Minibinder variants against cyanobacterial SepF

The starting design was a helical minibinder of 92 residues that laid its first, second and fourth helices against a mostly helical face of the cell division protein SepF from Cyanobacteriota. All structures and binding outcomes here came from prediction, and none was measured.

Target sequence: METPFGTWFHEVVVMTPGRFEEAVEAVLAVQQFKTVVLHLSAMAPEEAQRTIDFVSGGVFALDGQSERLGDTVFLFAPALVTISRDGDEQG

Starting design: MSLVEILEERMEDFERKVEEMRRRGEDRELLERAERFAEMMRENRGLMRRVAEELKGEPELTPETIRFEVRRVSGEEDSLDALMLLVAELLR

The predicted pose of the binder on its target:
């Protein structure tokens, strides 16, 4: 479904999973054309690594975009959405 | 196409995608994460196939149904749940 603006409204979801099993929800959100900000600070380092590997792989399979924002914070966007960094802030 | 066949095809597709990224020499961190994801799939391939075989008679593949079958078949509950859900949903 489209709006007069060329795309319908995009949802941004902020997630702070406590366990690896919650990682699939992030990938499914991207599959549903949502952008995900993923905070891994609630997880032990090993589990956080498994989680980010899983979500990164799933989003990669969806042709989505991934960007590390900080030590434990990641941004995942669906296909056709471009992530820009402030150092590259060109329209 | 059966769920098992879809699973195998998507695993192969993913491996080809990772190889393309490796050749292009782009984002090293993303490549490393994608390679670890591929390893996760390979390490669980046998169990994923077994779960997929058990699910082939199910009328609807919902997250709840997939989690139920993974837990019933594998005895290891957590990481395989997530992996099978991902593969099943991404391939729809």
């Amino acid at each position: 479904m489209e709006t007069p603006f060329g795309t319908w409204f995009h949802e941004v979801v902020v997630m702070t999973p406590g366990r690896f099993e919650e990682a699939v929800e992030a990938v499914l959100a991207v599959q549903q054309f949502k952008t995900v900000v993923l905070h891994l600070s609630a997880m032990a380092p090993e589990e956080a690594q498994r989680t980010i590997d899983f979500v990164s792989g799933g989003v990669f399979a969806l042709d989505g975009q991934s960007e590390r924002l900080g030590d434990t914070v990641f941004l995942f966007a669906p296909a056709l959405v471009t992530i820009s960094r402030d150092g590259d802030e060109q329209g | 196409m059966s769920l098992v066949e879809i699973l195998e095809e998507r695993m192969e597709d993913f491996e080809r995608k990772v190889e393309e990224m490796r050749r292009r020499g782009e984002d090293r961190e993303l490549l490393e994460r994608a390679e670890r994801f591929a390893e996760m799939m390979r390490e669980n391939r046998g169990l994923m196939r077994r779960v997929a075989e058990e699910l082939k008679g199910e009328p609807e593949l919902t997250p709840e149904t997939i989690r139920f079958e993974v837990r019933r078949v594998s005895g290891e509950e957590d990481s395989l749940d997530a992996l099978m859900l991902l593969v099943a949903e991404l391939l729809r």

The binder's Phe14 lay over target Gly57, Phe60 and Ala61, and its Lys17, Met21 and Ala34 also gathered around Phe60. Binder Phe37, Ala82, Leu83 and Leu86 surrounded target Phe54. Salt bridges joined binder Lys17, Glu29, Arg36 and Asp78 to target Asp63, Arg68, Asp53 and Arg19, respectively.

Trial 1. The predicted effect of L86Q was to weaken binding greatly. Leu86, on the binder's fourth helix, had rested against target Val27 and Phe54, and with glutamine there the binder could not be placed reliably. A polar amide probably suited this hydrophobic patch poorly. The starting design remained the best design so far.

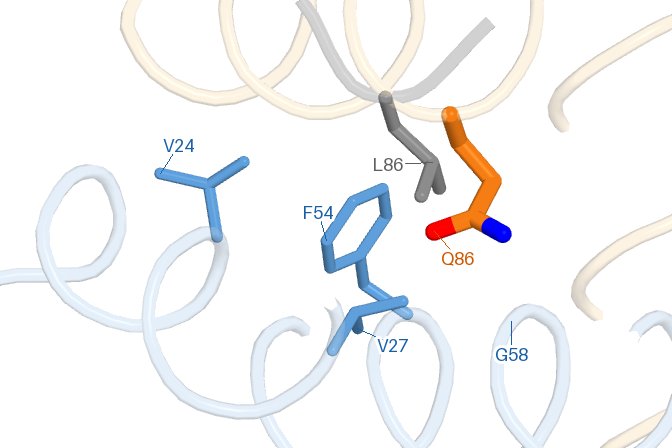
L86Q near target Val24, Val27, Phe54 and Gly58, with the old side chain in gray, the new one in orange and target residues in blue. In every panel, a dashed line is a polar contact in that particular model; the text counts only contacts that most of the models share.

Trial 2. After S79V and L83G, the computed affinity was lower. Binder Ser79, in the loop before the fourth helix, had touched target Phe20, and Leu83 had met target Phe54. Neither new residue kept a stable contact. Glycine removes a hydrophobic side chain and can loosen a helix, but the two effects could not be separated, and both replacements were dropped.

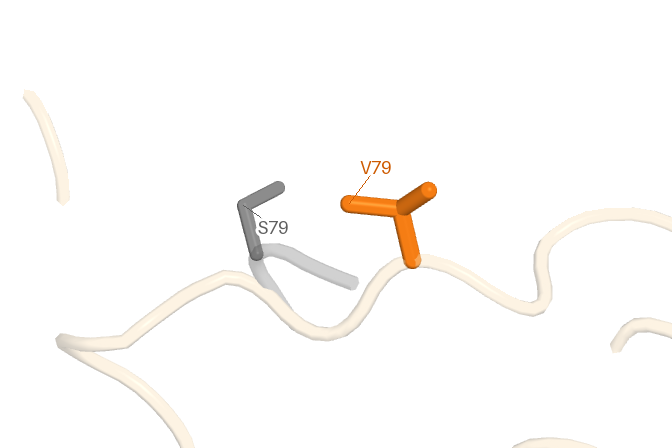
S79V, with the old binder laid onto the new pose and no target residue near enough to draw.

Trial 3. The binding outlook for D13R with D81Y was likely positive. Neither aspartate, on the binder's first and fourth helices, had held a target contact. Arg13 made none either, and Tyr81 only grazed target Glu21. Elsewhere, binder Ser79 traded its contact with target Phe20 for a hydrogen bond to target Arg50, Leu90 reached target Gln31, and Lys17 lost its hydrogen bond to the backbone of target Phe60. Removing two negative charges may have helped at a site bearing Glu21 and Asp63, though neither replacement was tested alone. This variant became the best design so far.

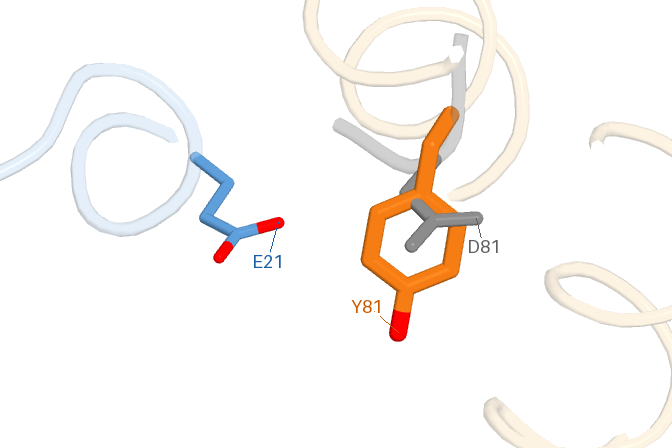
D81Y beside target Glu21.

Trial 4. M21L was expected to leave binding about as it was. On the first helix, leucine leaned on target Phe60 as methionine had, suggesting that either hydrophobic side chain could serve. Binder Ala34 lost contact with that ring, as did Leu90 with target Gln31, at no evident cost. Met21 was kept.

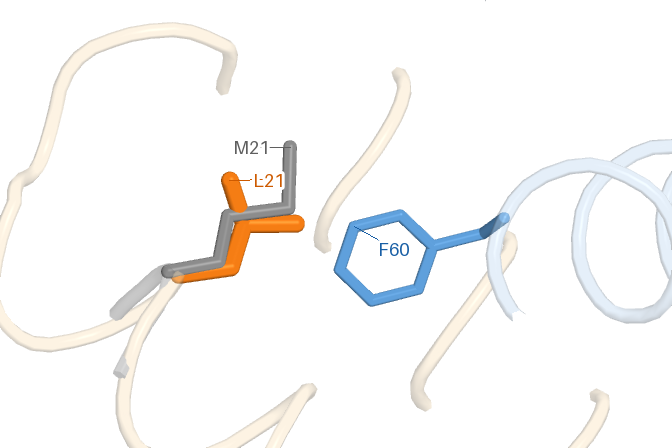
M21L beside target Phe60.

Trial 5. The F37N variant was predicted to bind far worse. Phe37, on the binder's second helix, had covered target Asp53, Phe54 and Gly57, and the variant gave no dependable model of the complex. Glycine leaves an open patch on a helix that a broad ring can cover, which the small, polar asparagine probably could not do. Phe37 stayed.

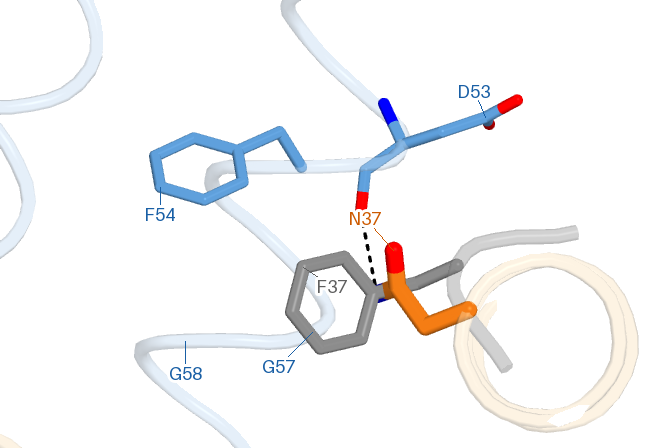
F37N with target Asp53, Phe54, Gly57 and Gly58.

Trial 6. Together, R36K and L83V sharply weakened modelled binding. On the second helix, Lys36 still touched target Asp53 but lacked the salt bridge that arginine had made, while Val83 lost leucine's contact with target Phe54. Binder Met40 now met Phe54, but Phe37 parted from target Asp53 and Leu90 from target Gln31. Both new side chains were shorter, so lost reach at either position could have been responsible. Neither was kept.

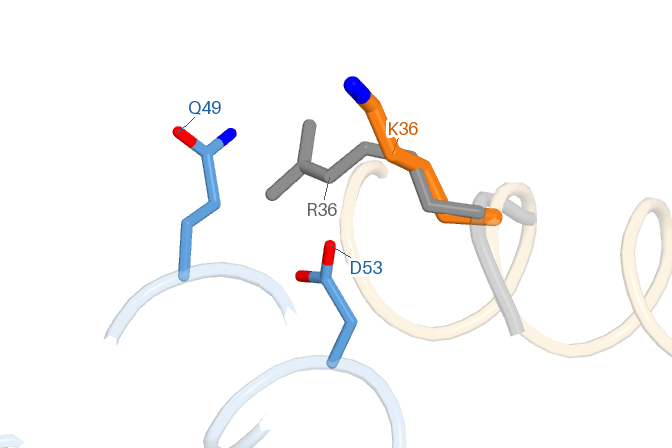
R36K with target Gln49 and Asp53.

Trial 7. After F14W, the predicted affinity was much lower. Phe14, on the first helix, had fitted against target Gly57, Phe60 and Ala61, whereas tryptophan left the binder's position uncertain. Both residues are aromatic, so the larger double ring was probably a poor match in size or shape. Phe14 was retained.

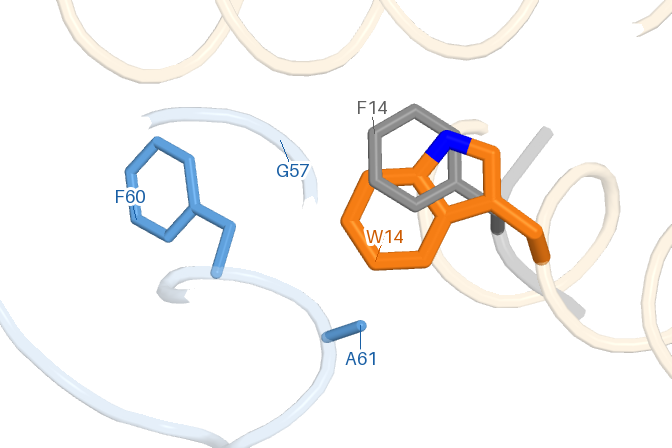
F14W with target Gly57, Phe60 and Ala61.

Trial 8. For L90F, the binding outlook was likely neutral. Leu90, near the end of the fourth helix, had touched target Gln31, and phenylalanine lay against target Ala61 and Leu62 instead. One peripheral contact seemed to be worth about as much as the other, and the replacement was not carried forward.

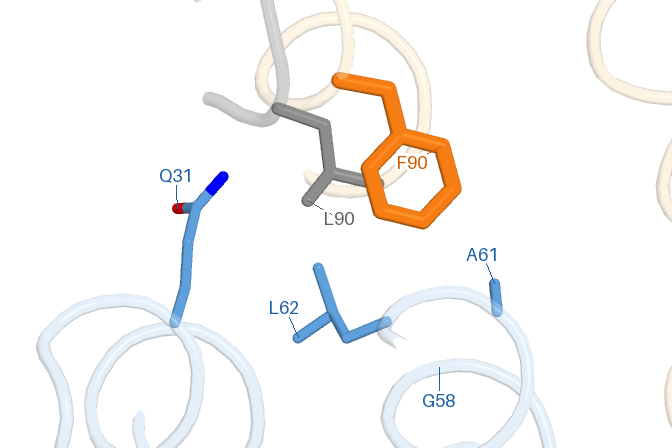
L90F with target Gln31, Gly58, Ala61 and Leu62.

Trial 9. F37I was expected to weaken binding severely. Without the ring that had covered target Asp53, Phe54 and Gly57, no trustworthy placement emerged. Hydrophobic isoleucine had fared as poorly as asparagine, which suggested that the position needed the size and flat shape of phenylalanine as well as its nonpolar character. Phe37 again stayed.

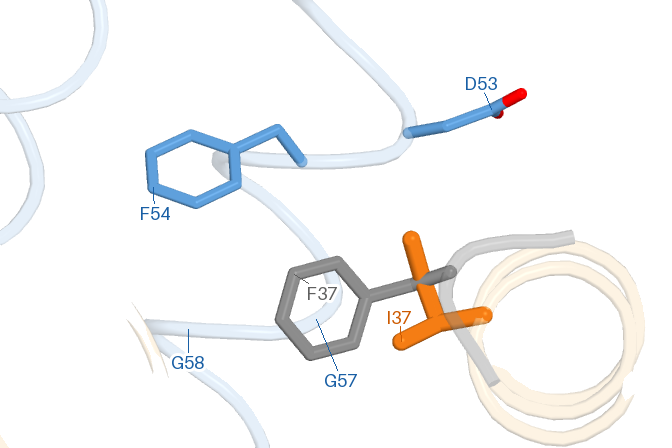
F37I with target Asp53, Phe54, Gly57 and Gly58.

Trial 10. The M40E variant bound far worse in the prediction. Met40, on the second helix, had only brushed target Phe20, Arg50 and Phe54. Glutamate formed a salt bridge with Arg50, and binder Lys17 regained its hydrogen bond to target Phe60, while Phe37 lost contact with target Asp53. Placing a charge beside two aromatic rings may have cost more in lost hydration than the bridge returned. The replacement was dropped.

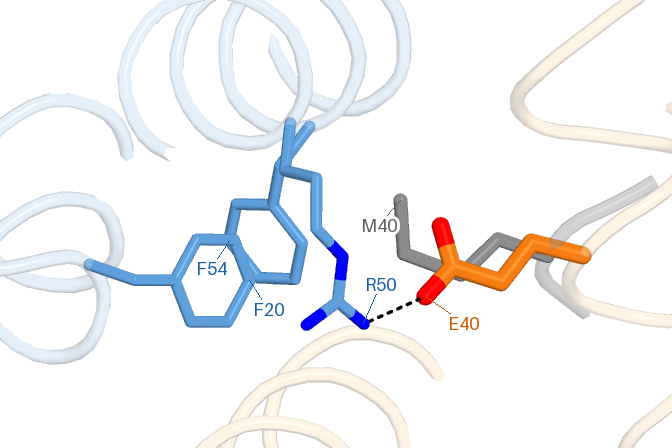
M40E with target Phe20, Arg50 and Phe54.

Trial 11. The computed effect of L30S with R33N was a large loss of binding. On the second helix, Leu30 had lightly touched target Ser56 and Ser66, and serine made no lasting contact. Arg33 had lain along target Ile52 and Ser56 and hydrogen bonded to the latter, whereas asparagine merely touched Ser56. Binder Phe37 also parted from target Asp53 and Leu83 from target Phe54, although the Lys17 hydrogen bond returned. The two smaller side chains probably left this edge less well covered, in unknown shares. Neither was kept.

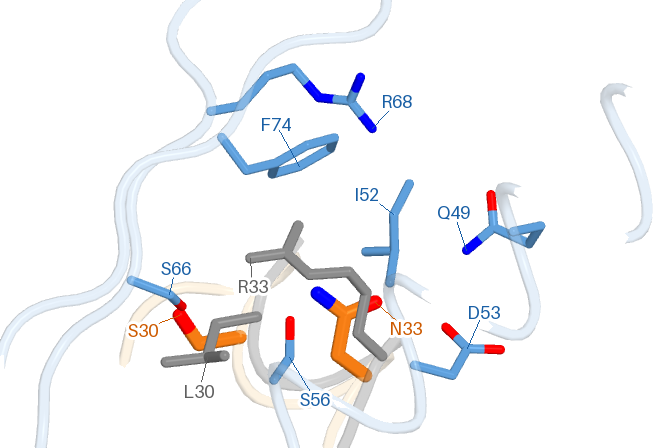
R33N and L30S with target residues including Ile52, Ser56, Ser66 and Arg68.

Trial 12. After R36K and L90K, the modelled affinity was far lower. Arg36 had formed a salt bridge with target Asp53 and Leu90 had touched target Gln31, but the variant had no reliable bound arrangement. Both trials containing R36K had gone badly, which cast suspicion on it without isolating it, since the new charge at position 90 could also have mattered. Both replacements were dropped.

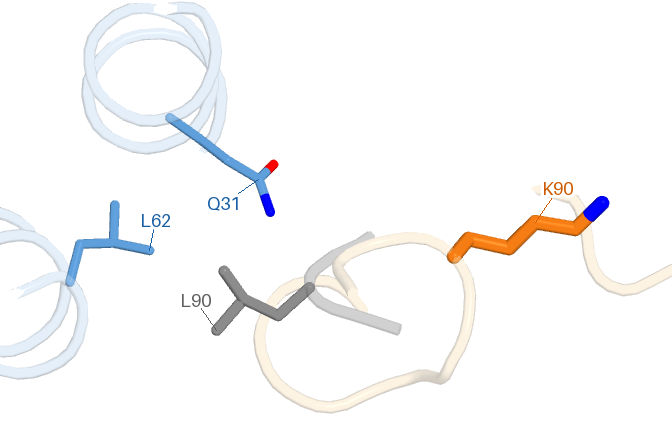
L90K near target Gln31 and Leu62, with the variant laid onto the earlier design's pose.

Trial 13. The outlook for binding with F68R was likely positive. This position lay on the binder's third helix, where neither phenylalanine nor arginine held a target contact, so the contacts did not explain the gain. An effect on the binder's own fold or overall charge was possible. The variant became the best design so far, adding F68R to D13R and D81Y.

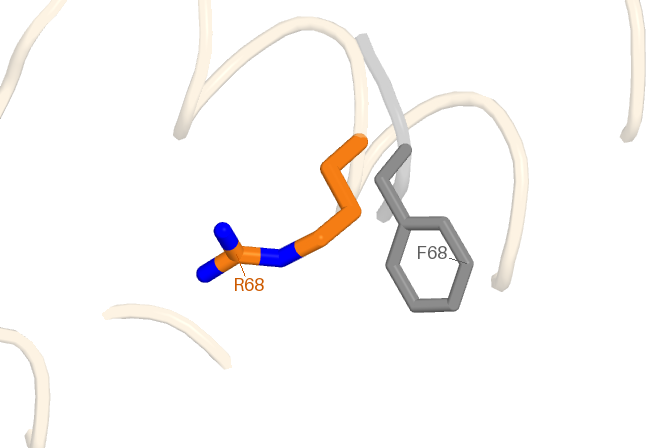
F68R, with no target residue near enough to draw.

Trial 14. R33Y was expected to weaken binding greatly. Binder Arg33 had lain against target Ile52, Ser56 and Phe74, close to the like charge of target Arg68. Tyrosine kept that packing, added target Asp53 and removed the charge pairing, but it lost the hydrogen bond to Ser56. The variant containing R33N had lost it too, so that bond, or arginine's long and flexible reach, probably outweighed any repulsion. Arg33 stayed.

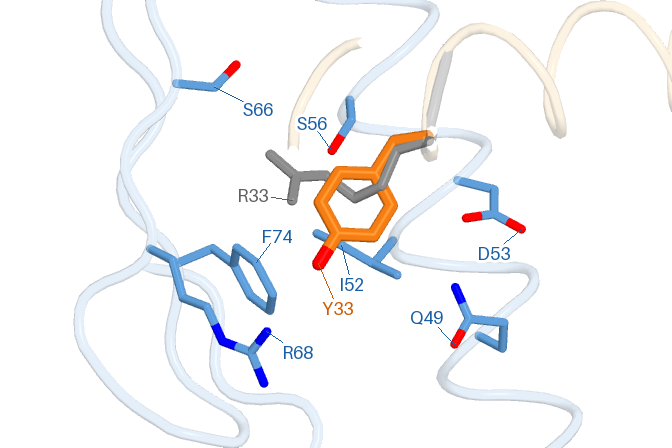
R33Y with target residues including Ile52, Asp53, Ser56, Arg68 and Phe74.

Trial 15. The A82L variant was predicted to bind worse. Ala82, on the fourth helix, had sat against target Phe20 and Phe54, and leucine reached Glu21 and Val24 as well. Binder Ser79, Leu86 and Leu90 gained contacts with target Phe20, Gly58 and Gln31, respectively. However, Ser79 lost its hydrogen bond to target Arg50, Leu83 left target Phe54 and Leu85 left target Val24. The extra bulk seemed to displace useful neighbours, and alanine was kept.

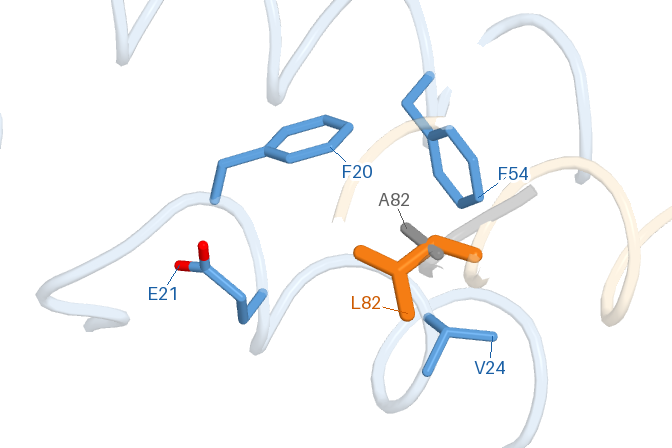
A82L with target Phe20, Glu21, Val24 and Phe54.

Trial 16. The predicted effect of L83Y was to strengthen binding. Leu83 had rested on target Phe54, whereas tyrosine only skimmed target Glu21, and the binder shifted on the target. Binder Arg13 gained a salt bridge with target Asp63, Phe37 reached target Gly58, and Leu80 met target Phe20. Binder Arg33, Phe37 and Ser79 gave up contacts with target Phe74, Asp53 and Arg50, respectively. The gain probably came from the new seating more than from tyrosine's own contact, and the replacement was kept.

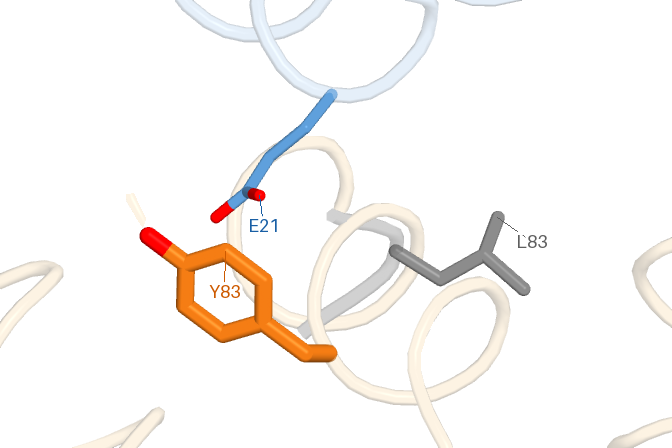
L83Y near target Glu21, with the old binder laid onto the new pose.

The best design overall carried D13R, F68R, D81Y and L83Y. It was predicted to bind far better than the start, with a confidently modelled interface.

Final design: MSLVEILEERMERFERKVEEMRRRGEDRELLERAERFAEMMRENRGLMRRVAEELKGEPELTPETIRREVRRVSGEEDSLYAYMLLVAELLR

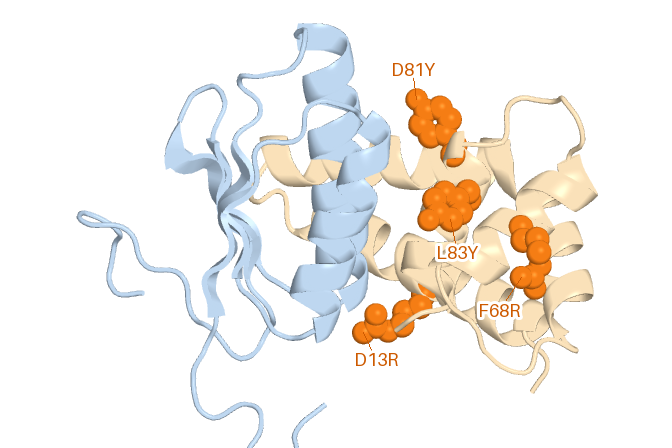
The final complex, with the target in pale blue, the binder in pale orange and side chains that differ from the start as orange spheres.

The predictions favored a binder with phenylalanine at positions 14 and 37, covering the target helix around Phe54, Gly57 and Phe60, and either methionine or leucine at 21. They favored Arg33 for its hydrogen bond to target Ser56 and, less certainly, Arg36 opposite target Asp53, while Arg13 and Lys17 ended up paired with target Asp63. The fourth helix needed a hydrophobic face toward target Phe20, Val24 and Phe54. Ala82, Leu83, Leu85 and Leu86 supplied it at first, and Leu80, Tyr81, Met84, Leu85 and Val87 did so in the final design. The predictions went against reshaping either central phenylalanine and, in the earlier seating, against a polar residue at 86, a negative charge at 40 and added bulk at 82, even where the replacement made new contacts.